Substitutions in a nanobody against Regulator of G-protein signaling 1

A surface that mixes charged side chains, polar loops and small hydrophobic patches poses an awkward chemical problem. A binder has to cover the nonpolar carbon while finding partners for the polar groups that it shields from water. The site studied here is such a surface, on Regulator of G-protein signaling 1 from Elapidae, and the binder is a 117-residue nanobody. Every structure and binding outcome below comes from computation rather than experiment.

The target sequence, which may be one domain of the protein: FGTHCFWYSSYLLEPINYEQREAFREFLKSEFSDENIEFWLACEDYRKTQADCLHSKAEKIYQEFVKLDAKKQVNIDFHVRKSVAKKVQDPTPSSFDEVQRLIYVLMERDSYPRFLKSQHYHNLLNKVQSNCLK

The starting nanobody: QVQLQESGGGLVQPGGSLRLSCAASGSIGRILNMGWYRQAPGKQREPVAISTSSGITKYAEPVKGRFTISRDNAQNKVYLQMNSLKPEDTAVYYCWLLQLLDLTRSWGQGTQVTVSS

In silico complex, binder last:
Amino acid sequence: FGTHCFWYSSYLLEPINYEQREAFREFLKSEFSDENIEFWLACEDYRKTQADCLHSKAEKIYQEFVKLDAKKQVNIDFHVRKSVAKKVQDPTPSSFDEVQRLIYVLMERDSYPRFLKSQHYHNLLNKVQSNCLK
Amino acid sequence: QVQLQESGGGLVQPGGSLRLSCAASGSIGRILNMGWYRQAPGKQREPVAISTSSGITKYAEPVKGRFTISRDNAQNKVYLQMNSLKPEDTAVYYCWLLQLLDLTRSWGQGTQVTVSS
């Protein structure tokens, strides 16, 4: 089955992708894992951040998603968490790239196949098809 | 590669309690998540509870305050304590885990829970 993951592209960040992103977010919320897409999007925004704002944004992402008592903690192992904690102390535009890729692969291999079989996805298809006919 | 075996299901009256257990064996590496799904007759399998590798627990709204997930990382076991059971909790309960290297969920065979007067 040759499936293009529609959120690989900039579709998740553009207006026409809003409903696609929200349907997947609601599916992830139903599975207790919507922090994964929120983290991924935060890392996308971080990569575009100006140099003088990198440190403050990196700290915000760490506090919200990565530290042990984070409200929206993403599920990563101890070694990855320790690596991110070090990178946040002297951040670059690429500081979250590795962990962002791990979270992306998790969603692609675990969550996305179930999303494609979900009512969330079927509702999305009906909505998009109706809009195209108009 | 990884085998999961649930136990502890059965018939219980409304308001009663059950404790489900799930033991993982086989080729076990780094486990990220363990958790429970359930499937009621005629319905899709739905999530119940998750326990992350860092000890965070999350619950579906219908079971919050009544169910408690716990895990024993040394023995690769996960438990679901179910209190104040309702007829709506009647389902086959499936244990699952997600490993870092595999990135696909391993599932148990399920254990029946029936809540009926």

Numbering runs sequentially along each chain, not by an antibody scheme. In the starting model, the nanobody's CDR1 meets target Asn75, Asp77 and His79. CDR2 and the framework cover target Glu31, Phe32, Glu35 and Gln73, while CDR3 lies along the helical stretch from target Val105 to Arg114. Each variant is built on and compared with the best design so far, called the template. All substitutions are in the nanobody.

Tyr59Asn, in CDR2, is predicted to leave binding about the same. The aromatic ring only grazes target Phe32, and the smaller amide does likewise, so neither seems to contribute much. The template keeps Tyr59.

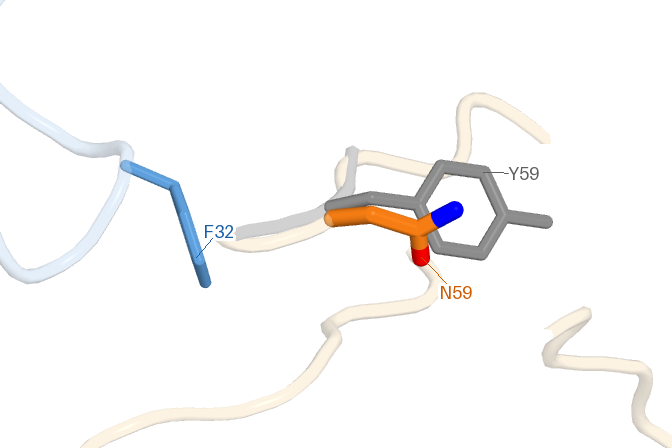
Tyr59Asn beside target Phe32, with the old side chain in gray, the new one in orange and the target residue in blue. Each close-up shows one of several predicted models, with close polar atoms joined by dashes; the description keeps to bonds found in a majority of the models.

Leu101Pro, in CDR3, is predicted to improve binding and enters the template. Neither residue holds a steady contact with the target, and nanobody Arg105 loses its packing against target Asp110, so the contacts do not explain the gain. Proline restricts the backbone and may favor a useful loop shape.

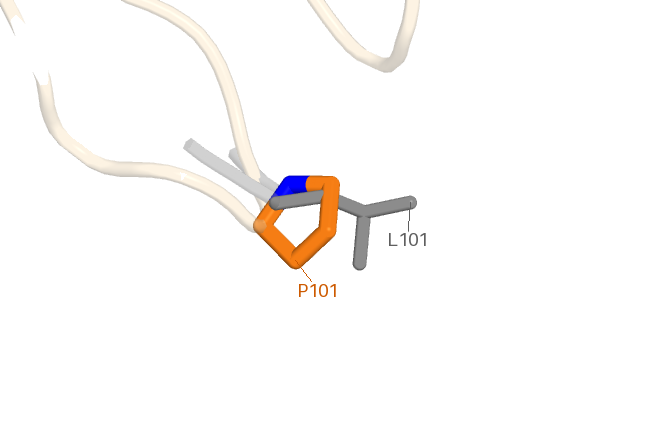
Leu101Pro, with no target residue near enough to draw.

Leu98Arg, also in CDR3, is predicted to impair binding severely. Leucine rests against target Leu106 and Asp110, whereas the arginine variant cannot be placed reliably on the target. Despite the nearby acid, a long, charged side chain probably fits this partly hydrophobic spot poorly. Leu98 stays.

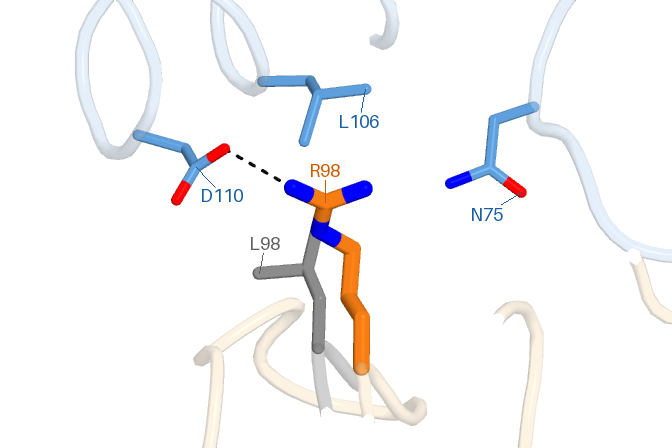
Leu98Arg with target Asn75, Leu106 and Asp110.

With Leu98Phe, predicted binding is again much weaker, and the template is unchanged. The ring still meets target Leu106 and Asp110, and nanobody Leu100 gains packing against target Asp77, but nanobody Leu103 loses its hold on target Val105 and Leu106. Hydrophobicity alone is apparently not enough, as the bulkier ring may displace the neighboring part of CDR3.

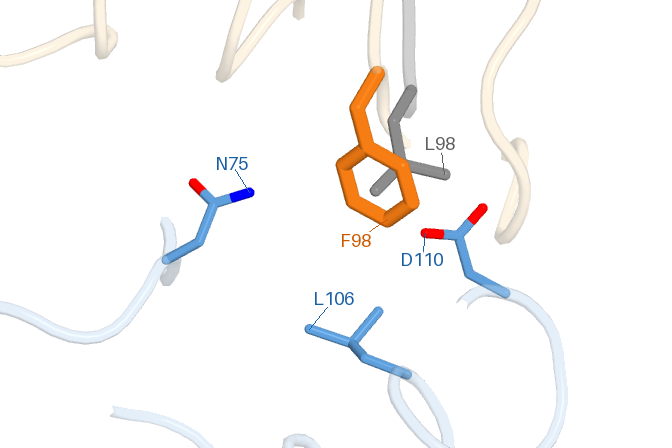
Leu98Phe with target Asn75, Leu106 and Asp110.

The CDR2 substitution Ser54Ala is predicted to weaken binding and is dropped. Removing the hydroxyl removes a hydrogen bond to target Gln73, a plausible cause of the loss. Packing also shifts elsewhere: nanobody Arg30 and Leu98 lose it at target His79 and Leu106, respectively, while nanobody Leu100 and Arg105 gain it at target Asp77 and Asp110.

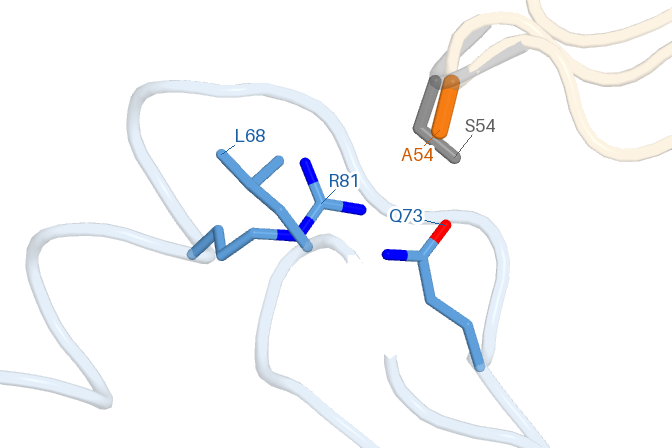
Ser54Ala with target Leu68, Gln73 and Arg81.

Arg105Tyr, in CDR3, is predicted to weaken binding greatly. The arginine forms a salt bridge with target Asp110 and lies against target Arg114 despite their like charges. With tyrosine, no dependable binding arrangement emerges. The salt bridge seems to be worth more than relief from that repulsion, and Arg105 remains.

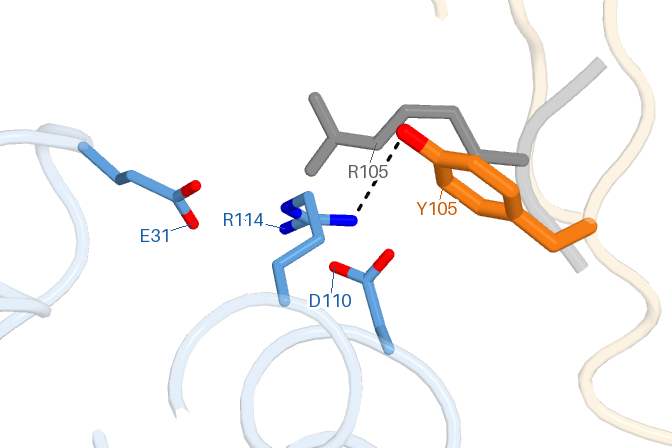
Arg105Tyr with target Glu31, Asp110 and Arg114.

Leu98Tyr sharply impairs predicted binding and is set aside. The leucine's packing against target Leu106 and Asp110 gives way to a complex too uncertain to interpret. As with phenylalanine, an aromatic ring may have an unsuitable shape for this CDR3 position, and the hydroxyl adds a group that needs a partner.

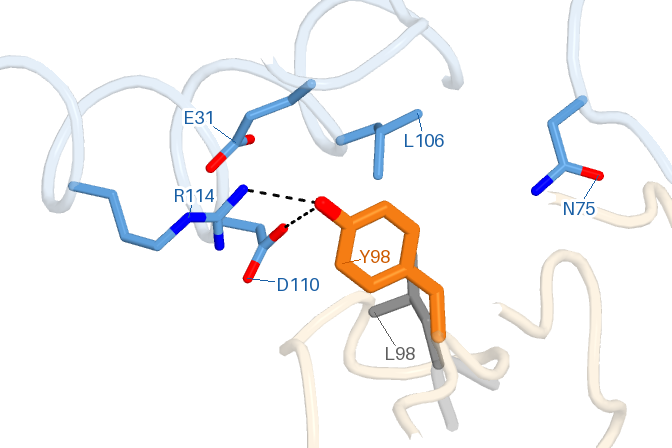
Leu98Tyr with target Glu31, Asn75, Leu106, Asp110 and Arg114.

Leu100Ile, in CDR3, is predicted to strengthen binding, and it joins Pro101 in the template. Both isomers only brush target Asp77, so no new contact accounts for the result. Isoleucine branches at the beta carbon, next to the backbone, which might help to settle the loop.

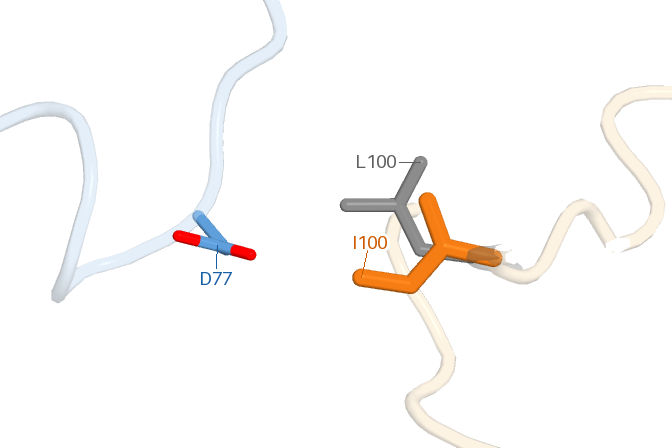
Leu100Ile beside target Asp77.

Arg30Tyr, in CDR1, makes little difference to predicted binding. A salt bridge to target Asp77 becomes ring packing against the same residue, while target Asn75 gains hydrogen bonds with the backbone of nanobody Leu32 and with nanobody Ser53. These gains may offset the lost charge pair. The template retains Arg30.

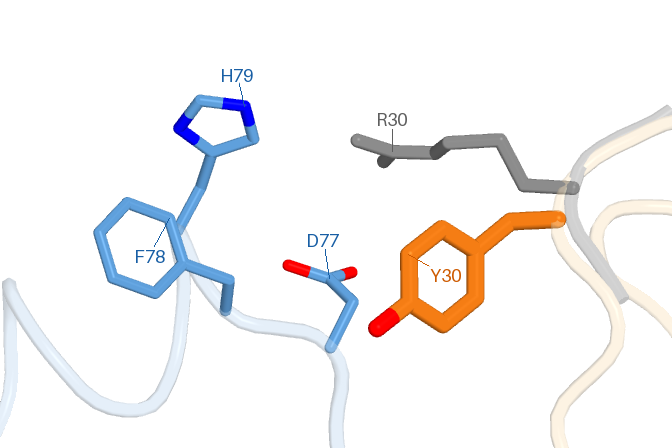
Arg30Tyr with target Asp77, Phe78 and His79.

Ser54His is predicted to impair binding heavily, so CDR2 keeps its serine. The imidazole reaches target Leu68 and hydrogen-bonds to target Arg81, but the bond to target Gln73 is gone. Alanine loses that bond too, which suggests that a small hydroxyl suits this position and that other contacts do not readily replace it.

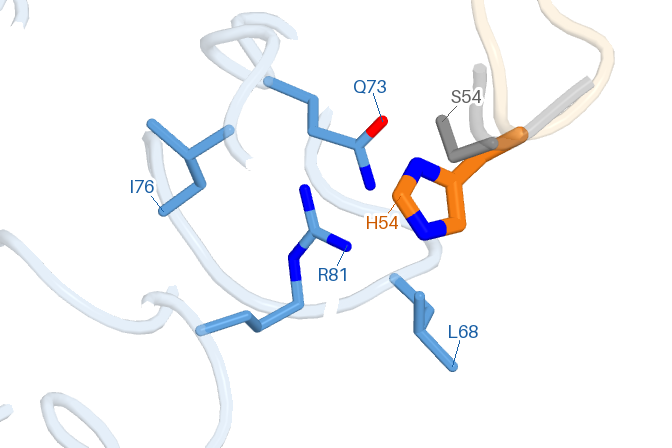
Ser54His with target Leu68, Gln73, Ile76 and Arg81.

Together, Ser53Lys in CDR2 and Asp102Ser in CDR3 are predicted to weaken binding, and neither is kept. Ser53 lightly touches target Ile76 and Asp77, as Asp102 does target Arg109, while their replacements make no lasting contact. Nanobody Leu98 also loses its packing against target Leu106. The loss cannot be assigned to either substitution alone.

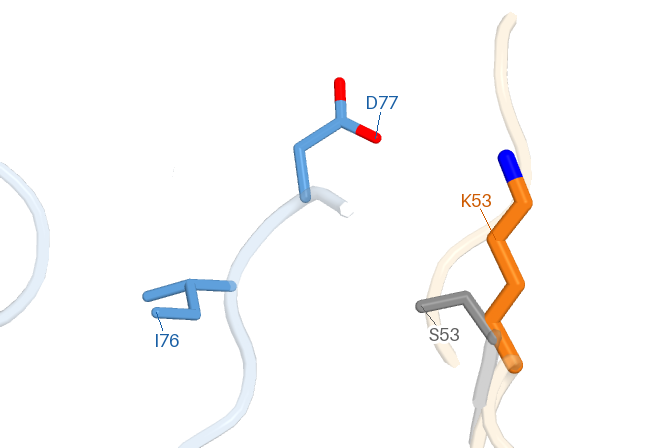
Ser53Lys with target Ile76 and Asp77.

Pairing Leu98Arg with Asp102Gly in CDR3 is predicted to weaken binding drastically. The original residues lie against target Leu106 and Asp110 and at the edge of target Arg109, respectively, but the variant has no trustworthy placement and is discarded. Leu98Arg alone behaves the same way, so little can be learned about the glycine.

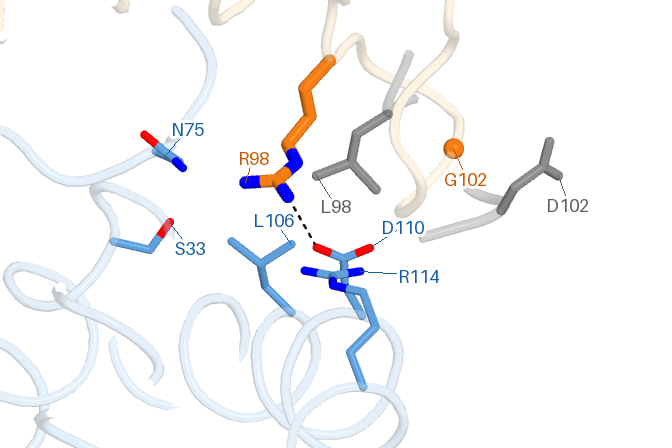
Leu98Arg and Asp102Gly with target Ser33, Asn75, Leu106, Asp110 and Arg114.

Predicted binding holds about level with Leu32Tyr in CDR1. Leucine lies across target Asn75, Ile76 and Asp77. Tyrosine instead hydrogen-bonds to the backbone of target Asn75 and presses against that residue and target Leu106. Nanobody Ser53 gains a hydrogen bond to target Asn75, but nanobody Leu98 loses its packing with target Leu106. The exchange looks roughly even, and Leu32 stays.

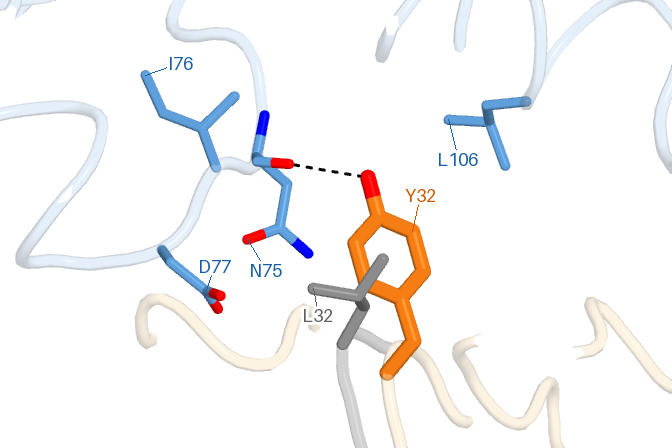
Leu32Tyr with target Asn75, Ile76, Asp77 and Leu106.

Asn33Ser in CDR1, combined with Ser53Asn in CDR2, is predicted to improve binding, and both pass into the template. Ser33 hydrogen-bonds to target Asn75, which Asn33 only skims in the preceding template. Asn53 extends the light contact with target Ile76 and Asp77 to Phe78 and Arg81. Nanobody Arg30 now packs against target Asp77, and nanobody Leu103 trades target Arg109 for Leu102. The pair may fit this polar loop better, though their separate contributions are unknown.

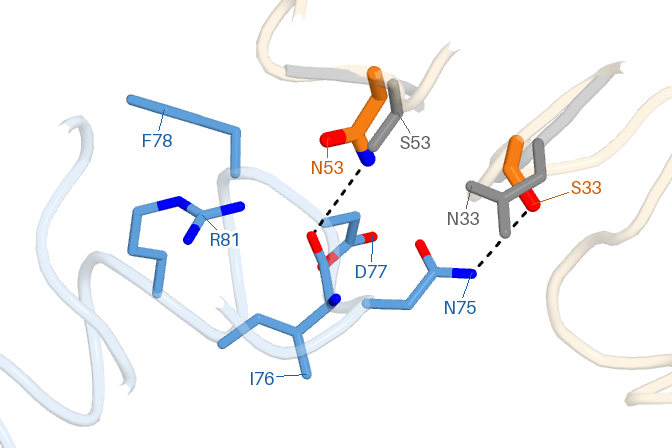
Asn33Ser and Ser53Asn with target Asn75, Ile76, Asp77, Phe78 and Arg81.

Asn53Gln has no clear effect on predicted binding. The longer CDR2 amide adds target Asn75 to the same glancing contacts. Nanobody Ile100 replaces Arg30 in packing against target Asp77, nanobody Leu103 returns from target Leu102 to Arg109, and nanobody Arg105 loses a backbone hydrogen bond to target Asp110. The extra reach seems to bring no net benefit, and Asn53 remains.

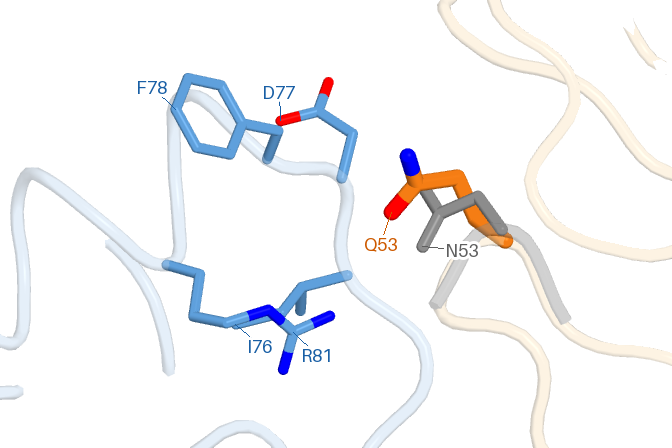
Asn53Gln with target Ile76, Asp77, Phe78 and Arg81.

Ile100Val, in CDR3, is likewise predicted to be about neutral. Both residues sit at the fringe of target Asp77, although nanobody Leu103 loses its packing with target Leu102. Valine shares the beta branch that leucine lacks, consistent with branching mattering more than size here. The template keeps Ile100.

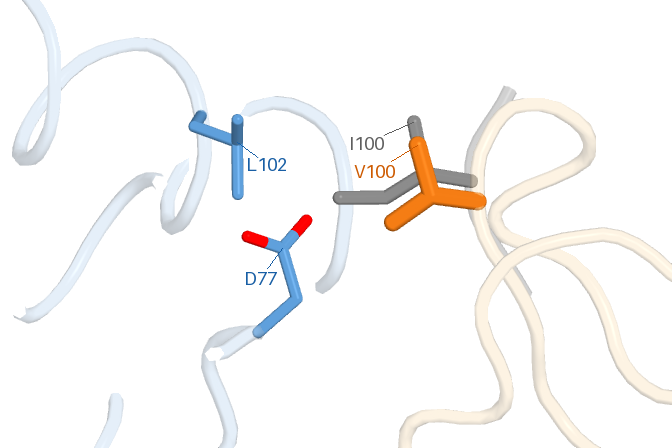
Ile100Val with target Asp77 and Leu102.

Leu98Pro is predicted to impair binding profoundly and is not adopted. Where leucine sits against target Leu106 and Asp110, proline yields no well-defined complex. It lacks leucine's reach and has no backbone NH, so it may disturb both the packing and the base of CDR3.

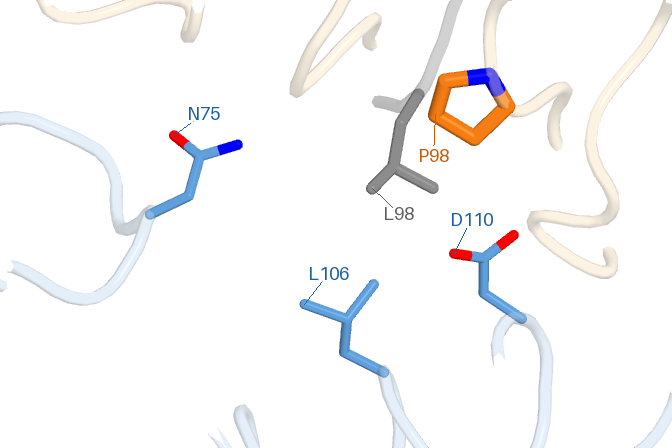
Leu98Pro with target Asn75, Leu106 and Asp110.

Asp102Glu, in CDR3, is predicted to strengthen binding and is carried forward. Aspartate makes only marginal contact with target Arg109, whereas glutamate hydrogen-bonds to it through the nanobody backbone. Nanobody Thr104 also gains packing and a hydrogen bond with target Asp110. Since the charge is unchanged and no new salt bridge appears, the benefit probably comes from how the loop sits on the helix.

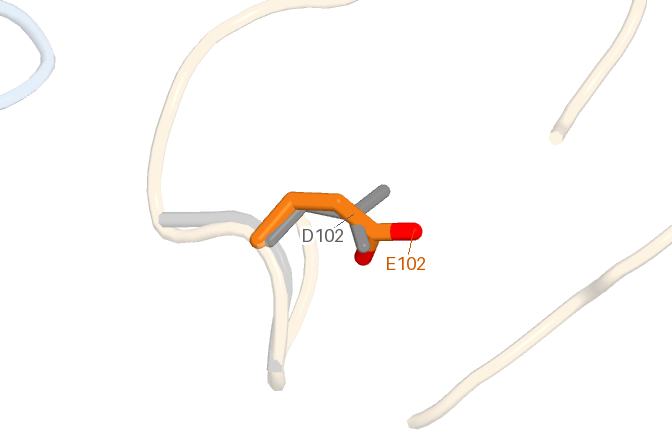
Asp102Glu, with no target residue near enough to draw.

The best design overall carries Asn33Ser, Ser53Asn, Leu100Ile, Leu101Pro and Asp102Glu. It is predicted to bind far better than the starting nanobody, and its interface is modelled with confidence.

Its sequence: QVQLQESGGGLVQPGGSLRLSCAASGSIGRILSMGWYRQAPGKQREPVAISTNSGITKYAEPVKGRFTISRDNAQNKVYLQMNSLKPEDTAVYYCWLLQIPELTRSWGQGTQVTVSS

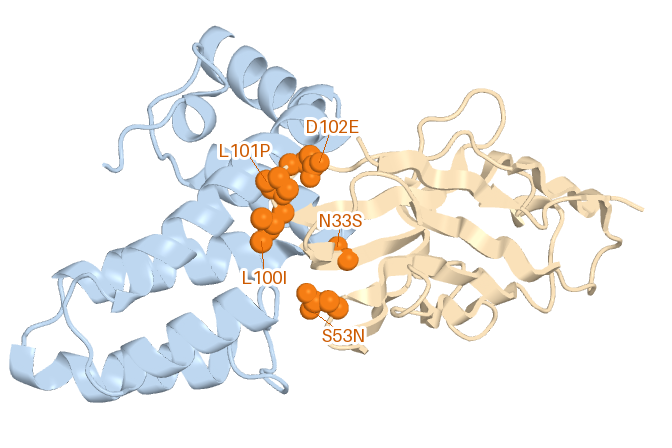
The whole final complex, with the target in pale blue, the nanobody in pale orange and the side chains that differ from the start as orange spheres.

Along the target's helical stretch, the predictions favor leucine at nanobody position 98, against target Leu106, and arginine at 105, which pairs with target Glu31 and Asp110. Nanobody Leu103 covers target Leu102, Val105 and Leu106, and nanobody Thr104 hydrogen-bonds to target Arg109 and Asp110, though neither position is varied. Within the same loop, the favored choices are a beta-branched residue at 100, proline at 101 and glutamate at 102, possibly for their effect on its shape.

At the target's polar loop, the predictions favor compact hydrogen-bonding residues: nanobody Ser54 for target Gln73, and the nanobody pair Ser33 and Asn53 for target Asn75 and the backbone of Ile76. Nanobody positions 30 and 32 tolerate tyrosine, and 59 tolerates asparagine. Nanobody Tyr37, Pro47, Ile50 and Lys58 engage the patch around target Phe32 but are untested. The changes to avoid, on these predictions, are arginine, aromatic rings or proline at nanobody position 98, tyrosine in place of the charge at 105, and loss of the small hydroxyl at 54.